# Fitting a nanobody to an HxlR-type domain

A glutamate juts from one of the target's helices just where a nanobody's framework, CDR1 and CDR3 converge. The target is an HTH hxlR-type domain-containing protein from Ktedonobacterales. All structures and binding effects here are computed, not measured.

Target sequence: MLELIADKWTALIFALLERQPTRFNELQRAIDGISHKVLTQTLRNLEQRGIVQRKITPTNPPAVEYSLSPLGITLIPLMAMLRQWAEEHMEEVEQARLVYGEKEEKIYG

Starting nanobody: QLQLVESGGGLVQAGGSMRLSCAASRNIENMLMGWHRQAPGKQRELVAKILVKYPEYADSVKGRFTISRDNTKNTVYLQMNSLKVEDTAVYYCAAGFGFNTWDYWGQGTQVTVSS

A model of the two together, with the target as the first chain:
């Protein structure tokens, strides 16, 4: 659960679905760099946990539209807080990663 | 910490055009970005917001104002056309996560529309 909601793609998916119910292809076009496979798996994981709902319109071919469930809506402020923390500490976190990477190269490289 | 700096404000004649810019100190690609304004003695109001490529506008500015973003420059723009005296206000750039949350604010830039 925490890994799923902390993922960068999940946060943008939530923002887009907070705006309005959205079809798969529209989500993929809106999220630069996301693959069909990653979007599919993320949406399945969210649906399996009752966070995202899927509506299938009986057209030919069927149209699929995603929305946030009532449970999913409760996660919006939490995901916003997590992203805000990351934004406020981004430089500190990145500096720590660079220092660690230099140590790993000297020890194991 | 994300910093937002507005520019491009000033004095303009009614019916004229003006473009506001908002420079962000880091990547804003995945953030909700927007412009708010506050006229003297009035509450701050949302003018326009943009999530990725989806803009939304206050009814009072639809068809006259255009919000856009250039993620390679970490910059958001507000193109204001057919300006009216009622558009006179301090304009603030804002950013947040989600679709309705504003966590970061610029200092504002004055726009004055003279008749």
């Amino acid at each position: 659960m925490l890994e799923l909601i902390a993922d960068k793609w999940t946060a943008l998916i939530f923002a887009l679905l907070e705006r309005q119910p959205t079809r798969f292809n529209e989500l993929q076009r809106a999220i630069d760099g996301i693959s069909h496979k990653v979007l599919t798996q993320t949406l399945r994981n969210l649906e399996q946990r009752g966070i995202v709902q899927r509506k299938i319109t009986p057209t030919n071919p069927p149209a699929v539209e995603y929305s946030l469930s009532p449970l999913g809506i409760t996660l919006i402020p939490l995901m916003a807080m997590l992203r805000q923390w990351a934004e406020e500490h981004m430089e500190e976190v990145e500096q720590a990663r660079l220092v660690y990477g230099e140590k790993e190269e000297k020890i194991y490289g | 910490q994300l910093q937002l700096v507005e520019s491009g404000g000033g004095l303009v004649q009614a019916g004229g055009s003006m473009r506001l810019s908002c420079a962000a100190s880091r990547n804003i690609e995945n953030m909700l970005m927007g412009w708010h304004r506050q006229a003297p003695g009035k509450q701050r109001e949302l003018v326009a917001k943009i999530l990725v490529k989806y803009p939304e506008y206050a009814d009072s500015v639809k068809g006259r104002f255009t919000i856009s973003r250039d993620n390679t420059k970490n910059t958001v723009y507000l193109q204001m056309n057919s300006l009216k005296v009622e558009d006179t206000a301090v304009y603030y750039c804002a950013a947040g996560f989600g679709f309705n949350t504003w966590d970061y604010w610029g200092q504002g830039t004055q726009v004055t529309v003279s008749s």

Numbering is sequential along each chain, with no antibody scheme, which makes that glutamate E87. Each mutant is built from and compared with the best design so far, called the reference.

## 1. E56D+D103Q

In the binder, E56 of CDR2 grazes target R19, and D103 of CDR3 rests against target Q84. Introduce E56D+D103Q and what you get is a predicted improvement in binding. This becomes the reference.

The shorter D56 forms a salt bridge with R19, while Q103 stays against Q84 and sheds a charge beside an acidic stretch of helix. Either change could account for the gain.

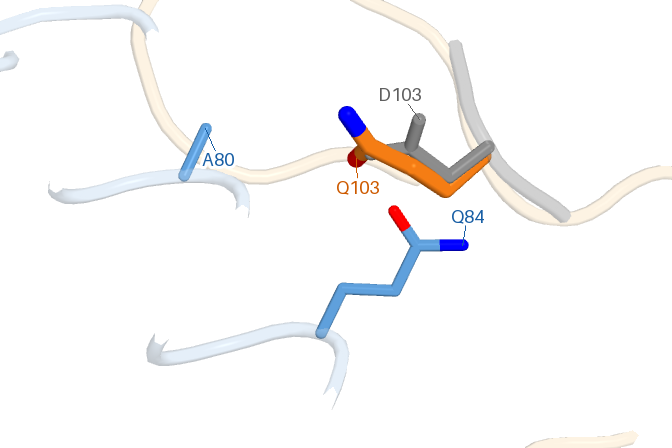
D103Q near target A80 and Q84, with the old side chain gray, the new one orange and target residues blue. The close-ups each come from a single predicted structure, whose polar contacts are dashed; only those that persist from model to model count as bonds in the text.

## 2. N30F+F97Y

Binder N30, in CDR1, hydrogen-bonds through its backbone to target R83, and F97, in CDR3, lies across target A80, R83, Q84 and E87. With N30F+F97Y, the binder is expected to bind less tightly, so the reference stands.

F30 meets target K8 and L12 but gives up the backbone bond. Neither Y97 nor binder Y104 now rests on E87. These losses may outweigh the new packing, though neither mutation can be singled out.

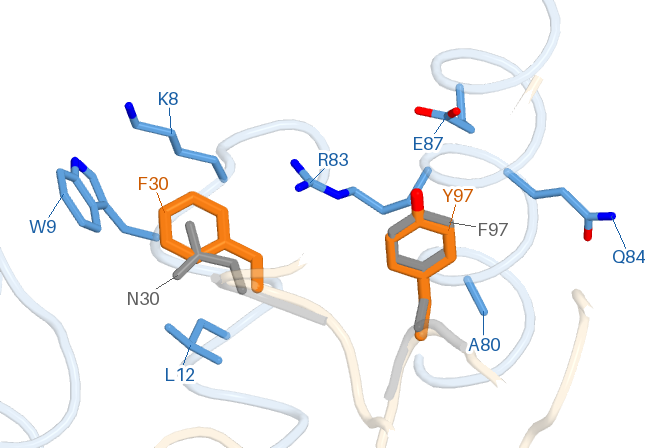
N30F+F97Y with target K8, W9, L12, A80, R83, Q84 and E87.

## 3. M31L

M31, in CDR1, has no consistent contact with the target. Versus the reference, the M31L mutant is predicted to be the stronger binder, and it is carried forward.

L31 only brushes target R83, but binder Y104 gains a hydrogen bond to target E88. The less flexible leucine may help settle the loops; its own contact hardly explains the result.

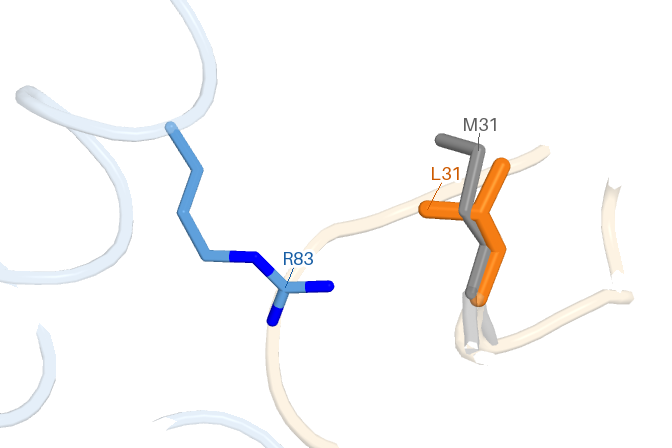
M31L beside target R83.

## 4. R26D

R26, in CDR1, forms a salt bridge with target E87. Reverse its charge with R26D and predicted binding declines, so the arginine stays.

D26 puts a negative charge beside E87, probably turning attraction into repulsion. Farther off, binder N30 leaves target L12, binder Y54 stops leaning on target E26, and binder Y104 loses its bond to target E88.

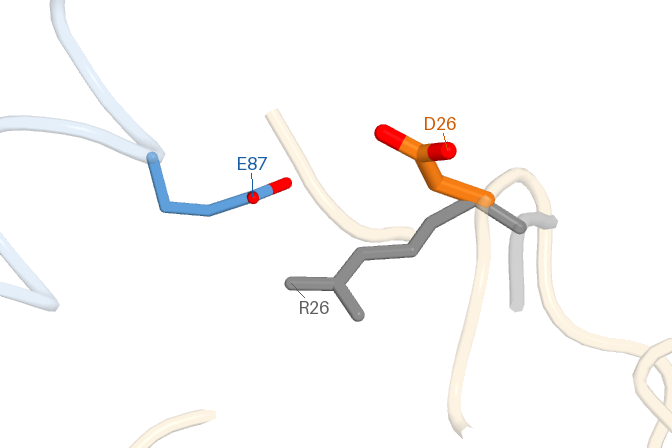
R26D beside target E87.

## 5. V52T+Y54L

In CDR2, V52 touches target L12 and A30, while Y54 lies against target L16, R19 and E26 and hydrogen-bonds to the last. With V52T+Y54L, tighter binding is expected, and this becomes the reference.

T52 stays against A30 and hydrogen-bonds to its backbone, while L54 keeps only R19. Binder K53 trades an awkward approach to the positive charge of target R29 for a bond to its backbone. The pair may seat the loop better despite the smaller side chain at 54.

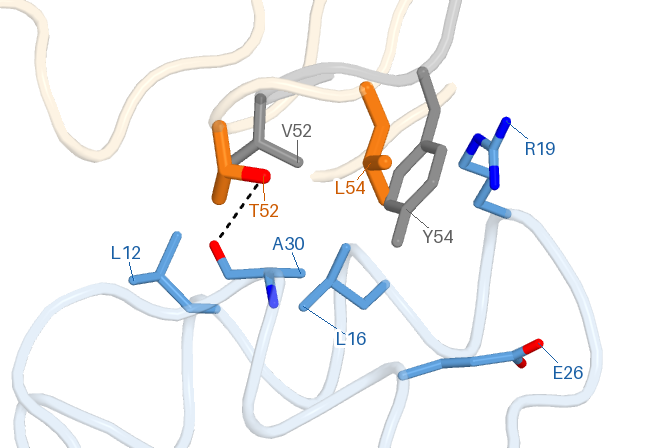
V52T+Y54L with target L12, L16, R19, E26 and A30.

## 6. Y104D

Y104, in CDR3, leans on target E87 and hydrogen-bonds to target E88. Against the reference, Y104D is modelled as a far weaker binder and is dropped.

D104 finds no lasting contact, and the binder's Q1 and L2 come away from the same glutamates. A short acid probably cannot replace the ring's packing, and its charge suits this patch poorly.

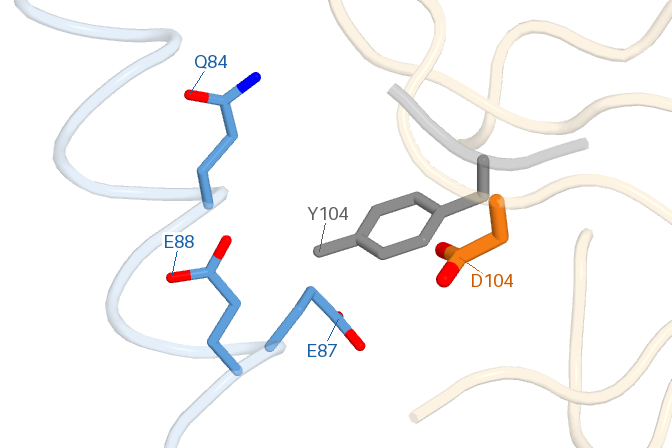
Y104D with target Q84, E87 and E88.

## 7. G98R+Y104N

G98, in CDR3, skims target A15, E18 and R83, while Y104 holds target E87 and E88. Introduce G98R+Y104N and predicted binding falls steeply. Neither is kept.

R98 forms a salt bridge with E18 and reaches target I76 and A80, but N104 has no stable partner. Binder N100 loses its bond to E18, and binder Q103 leaves target Q84. Crowding at 98, the missing tyrosine or both could be responsible.

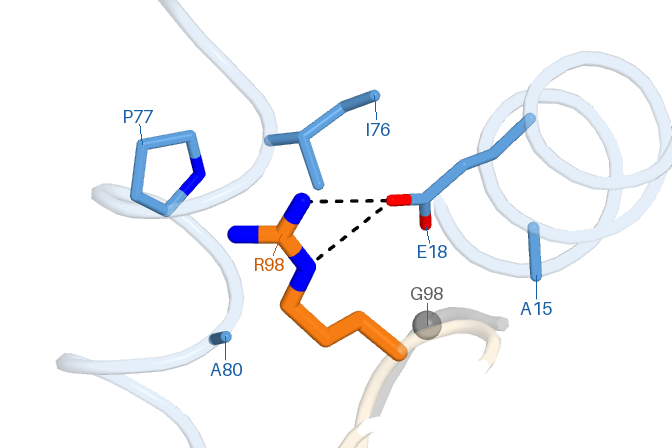
G98R among target A15, E18, I76, P77 and A80.

## 8. N30H

Binder N30 touches target L12 and bonds through its backbone to target R83. With N30H, the binder is expected to bind about as tightly, and the reference is unchanged.

H30 preserves both interactions, and binder T52 picks up L12 as well. Histidine seems to do much the same job as asparagine here.

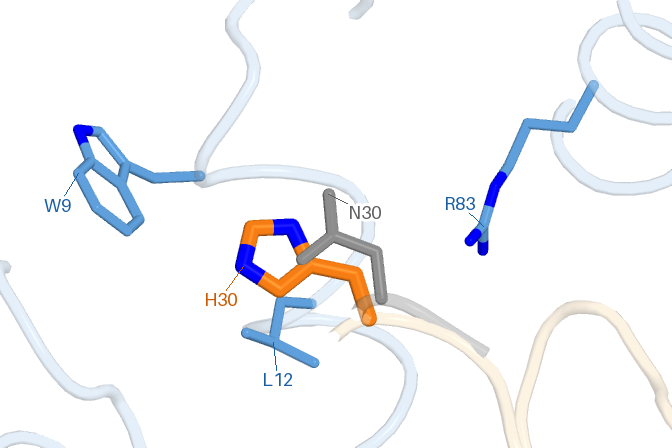
N30H with target W9, L12 and R83.

## 9. F99R+Y104N

F99, in CDR3, lies against target E18 and R19, with a backbone hydrogen bond to E18. Binder Y104 engages target E87 and E88. Versus the reference, F99R+Y104N is predicted to be much the weaker binder and is set aside.

R99 adds a salt bridge to E18 but leaves R19, and binder N100 loses its E18 bond. N104 bonds to target R83 instead of the glutamates. The new polar contacts apparently cannot make up for the lost rings.

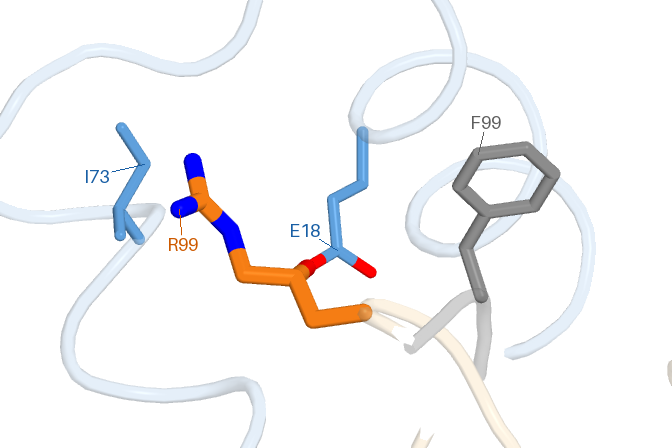
F99R near target E18 and I73, with the old binder laid onto the new pose.

## 10. K53M+F97Q

Binder K53 bonds to the backbone of target R29 and forms a salt bridge with target D32. Binder F97 covers target A80, R83 and Q84. Introduce K53M+F97Q and the result is a large predicted decline, so both are discarded.

No reliable binding arrangement emerges, leaving no new contacts to read. Losing a charge in CDR2 and a hydrophobic ring in CDR3 may loosen both loops at once.

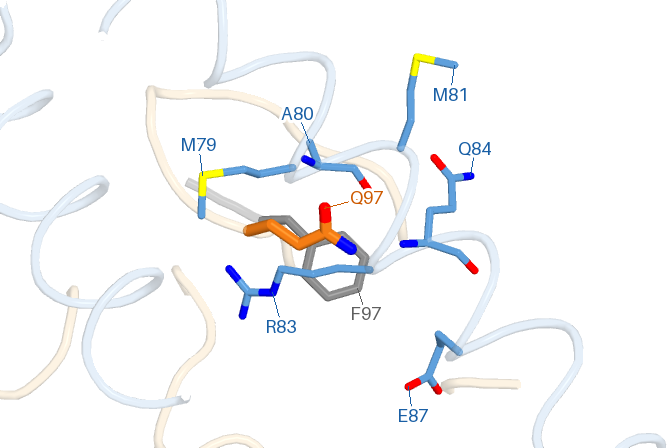
F97Q laid onto the earlier design's pose, near target A80, R83, Q84 and E87.

## 11. F99H

Binder F99 presses against target E18 and R19. With F99H, binding is expected to be far weaker, and phenylalanine stays.

H99 retains the backbone bond to E18 but loses the packing on both residues, and binder Q1 leaves target E88. A ring alone is evidently not enough, perhaps because histidine is smaller and more polar.

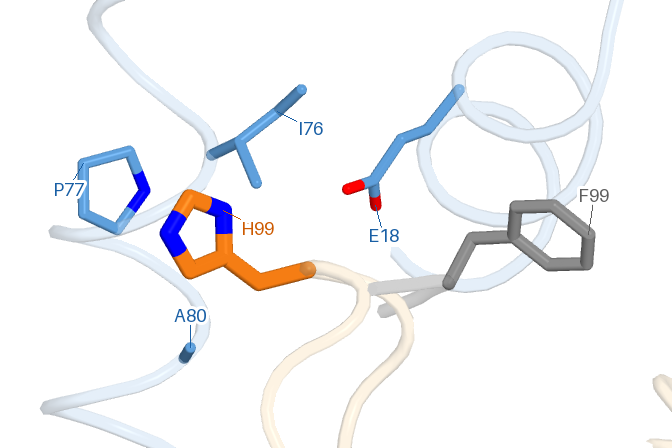
F99H with target E18, I76, P77 and A80, the old binder laid onto the new pose.

## 12. K53V+P55D

In CDR2, K53 links to target R29 and D32, while P55 just reaches target R19. Next to the reference, K53V+P55D is modelled as a much weaker binder and goes no further.

V53 touches target A30 but makes neither of lysine's polar links, and D55 still only grazes R19. The lost links are a plausible cause, although removing proline may also loosen the loop.

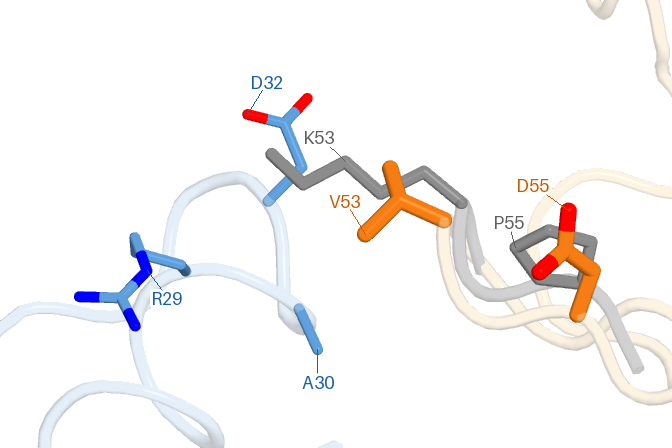
K53V+P55D with target R29, A30 and D32.

## 13. R26V+Q103T

Binder R26 pairs with target E87, and binder Q103 sits against target Q84. Introduce R26V+Q103T and computed binding drops sharply, so the reference holds.

The predicted complex is too uncertain to interpret. Valine cannot form the salt bridge, which fits the decline with R26D, but the share due to Q103T is unknown.

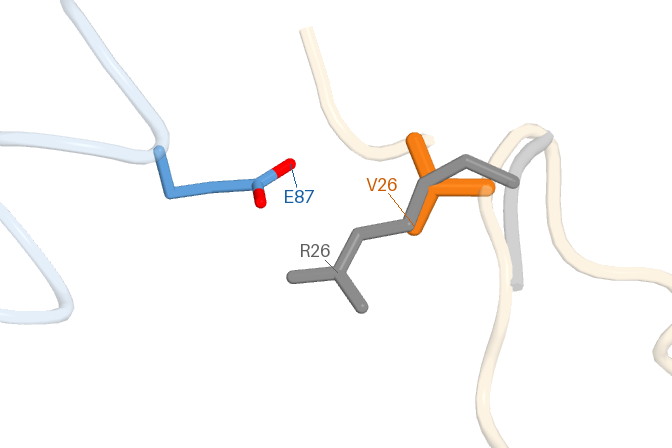
R26V laid onto the earlier design's pose, beside target E87.

## 14. N100G

N100, in CDR3, hydrogen-bonds to target E18. With N100G, the binder is expected to hold far less tightly, and the mutation is dropped.

G100 scarcely reaches E18. Binder F99 picks up target F14, A15 and I76, while binder Q1 and L2 release target E88 and E87. Glycine removes the bonding side chain and may let the loop shift.

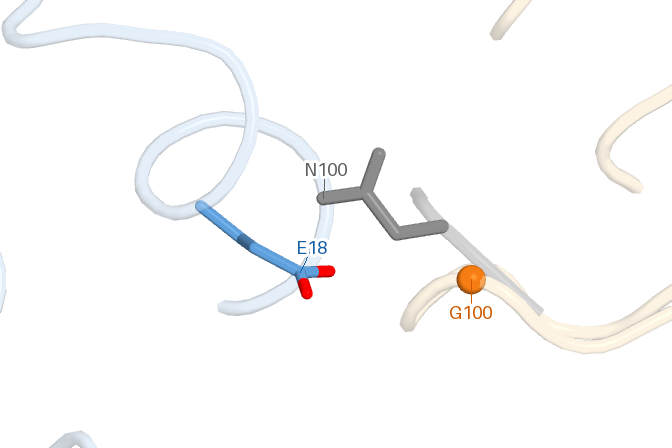
N100G beside target E18.

## 15. F99G

Binder F99 combines a backbone bond to target E18 with packing against E18 and R19. Versus the reference, F99G is predicted to be the weaker binder by a wide margin and is not kept.

The backbone bond survives, but the packing goes, as does binder N100's bond to E18. The side chain probably both contacts the target and steadies its neighbour.

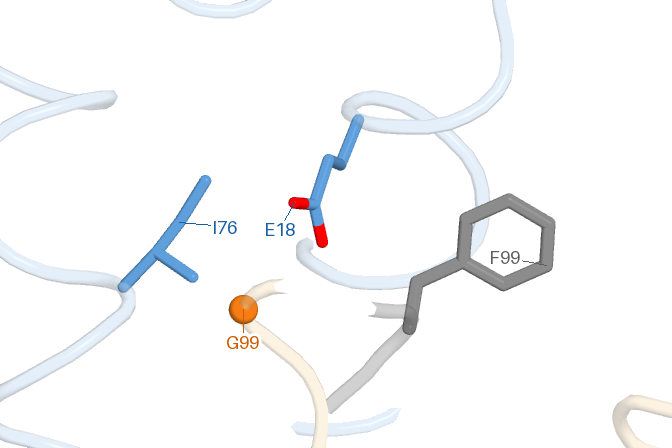
F99G near target E18 and I76, with the old binder laid onto the new pose.

## 16. L54N+F99I

Binder L54 and F99 both lean on target R19, and F99 also engages target E18. Introduce L54N+F99I and you get a steep fall in predicted binding. Neither is carried forward.

The binder cannot be placed with confidence. Changing both hydrophobic neighbours of R19 may spoil the packing there, but no contacts are available to confirm it.

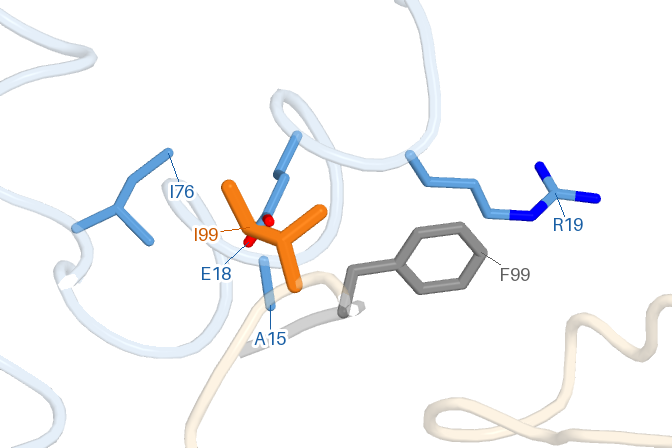
F99I laid onto the earlier design's pose, with target A15, E18, R19 and I76.

## 17. F99N

Here asparagine replaces the binder's ring against target E18 and R19. With F99N, the binder is expected to bind less tightly, so F99 remains.

N99 keeps the backbone bond and still lies against both residues, which may be why it costs less than histidine or glycine. The contacts do not explain the remaining deficit, though asparagine offers less nonpolar surface.

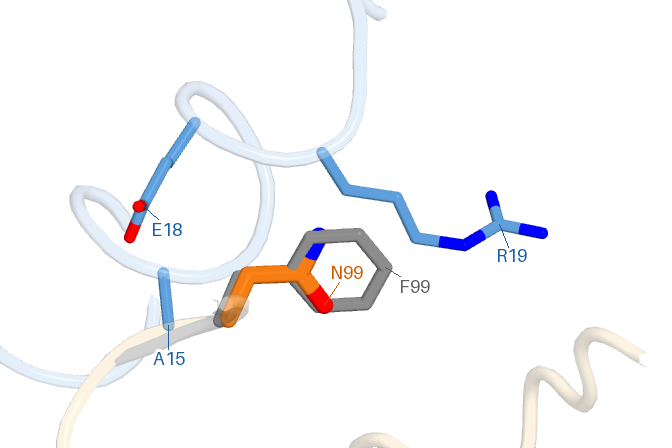
F99N with target A15, E18 and R19.

## 18. R26H+G98K

Binder R26 makes its salt bridge to target E87, and binder G98 lightly touches target A15, E18 and R83. Compared with the reference, R26H+G98K is modelled as far weaker and is rejected.

H26 hydrogen-bonds to E87 and touches target M90, while K98 reaches target I76 and A80. Binder N100 and Y104 lose their hydrogen bonds, and binder Q103 leaves target Q84. The resemblance to the G98R mutant suggests crowding, but the missing salt bridge may matter too.

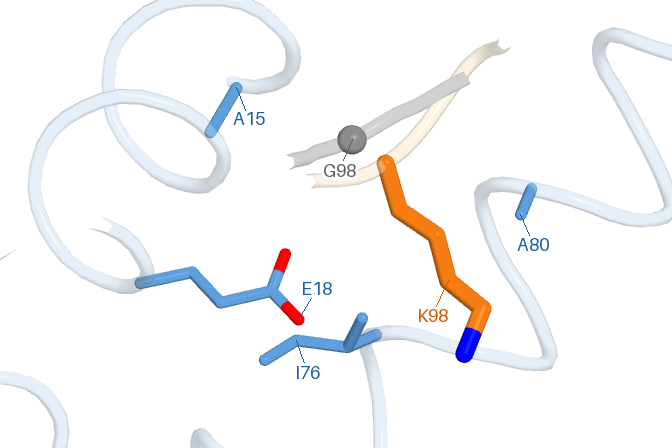
G98K among target A15, E18, I76 and A80.

## 19. F97L

Binder F97 spans target A80, R83 and Q84. Introduce F97L and predicted binding declines, leaving the reference in place.

L97 touches the same residues and even adds a backbone bond to R83, so the contacts do not explain the loss. A broad, flat ring may simply cover this helix better.

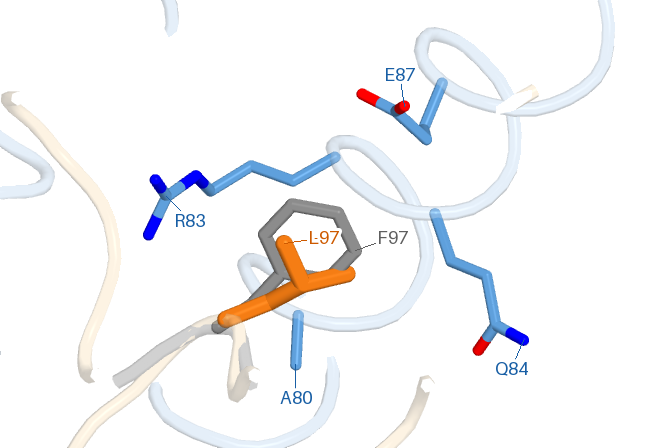
F97L with target A80, R83, Q84 and E87.

## What this target wants

The best design is mutant 5, carrying M31L+V52T+Y54L+E56D+D103Q. It is predicted to bind far better than the start, with a confidently modelled interface.

Final sequence: QLQLVESGGGLVQAGGSMRLSCAASRNIENLLMGWHRQAPGKQRELVAKILTKLPDYADSVKGRFTISRDNTKNTVYLQMNSLKVEDTAVYYCAAGFGFNTWQYWGQGTQVTVSS

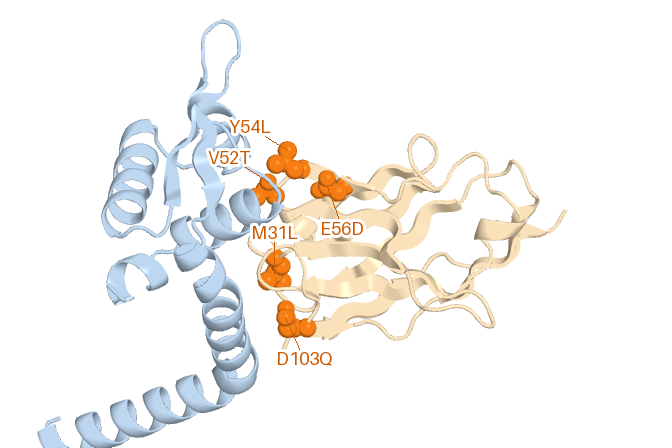
The final complex, with the target pale blue, the binder pale orange and side chains that differ from the start as orange spheres.

Along the target helix from A80 to E88, the predictions favor phenylalanine at binder position 97, tyrosine at 104 and arginine at 26, supported by the binder's Q1, L2 and Q103. Around target E18 and R19, they favor phenylalanine at 99 and a hydrogen-bonding asparagine at 100. In CDR1, position 30 accepts asparagine or histidine, and 31 does better with leucine than methionine.

In CDR2, the favored arrangement has L51 and L54 for packing, T52 and K53 bonding to the target's backbone, and complementary charges: K53 facing target D32, and D56 facing target R19. The mutations in this loop all come in pairs, so individual contributions remain uncertain.

The predictions disfavor acids at binder positions 26 and 104, glycine at 99 or 100, and every tested replacement of the CDR3 rings at 97, 99 and 104. Long, positive side chains at 98 also look risky, though they appear only alongside other mutations. Even a new salt bridge to target E18 does not rescue predicted binding when the existing packing and hydrogen bonds are lost.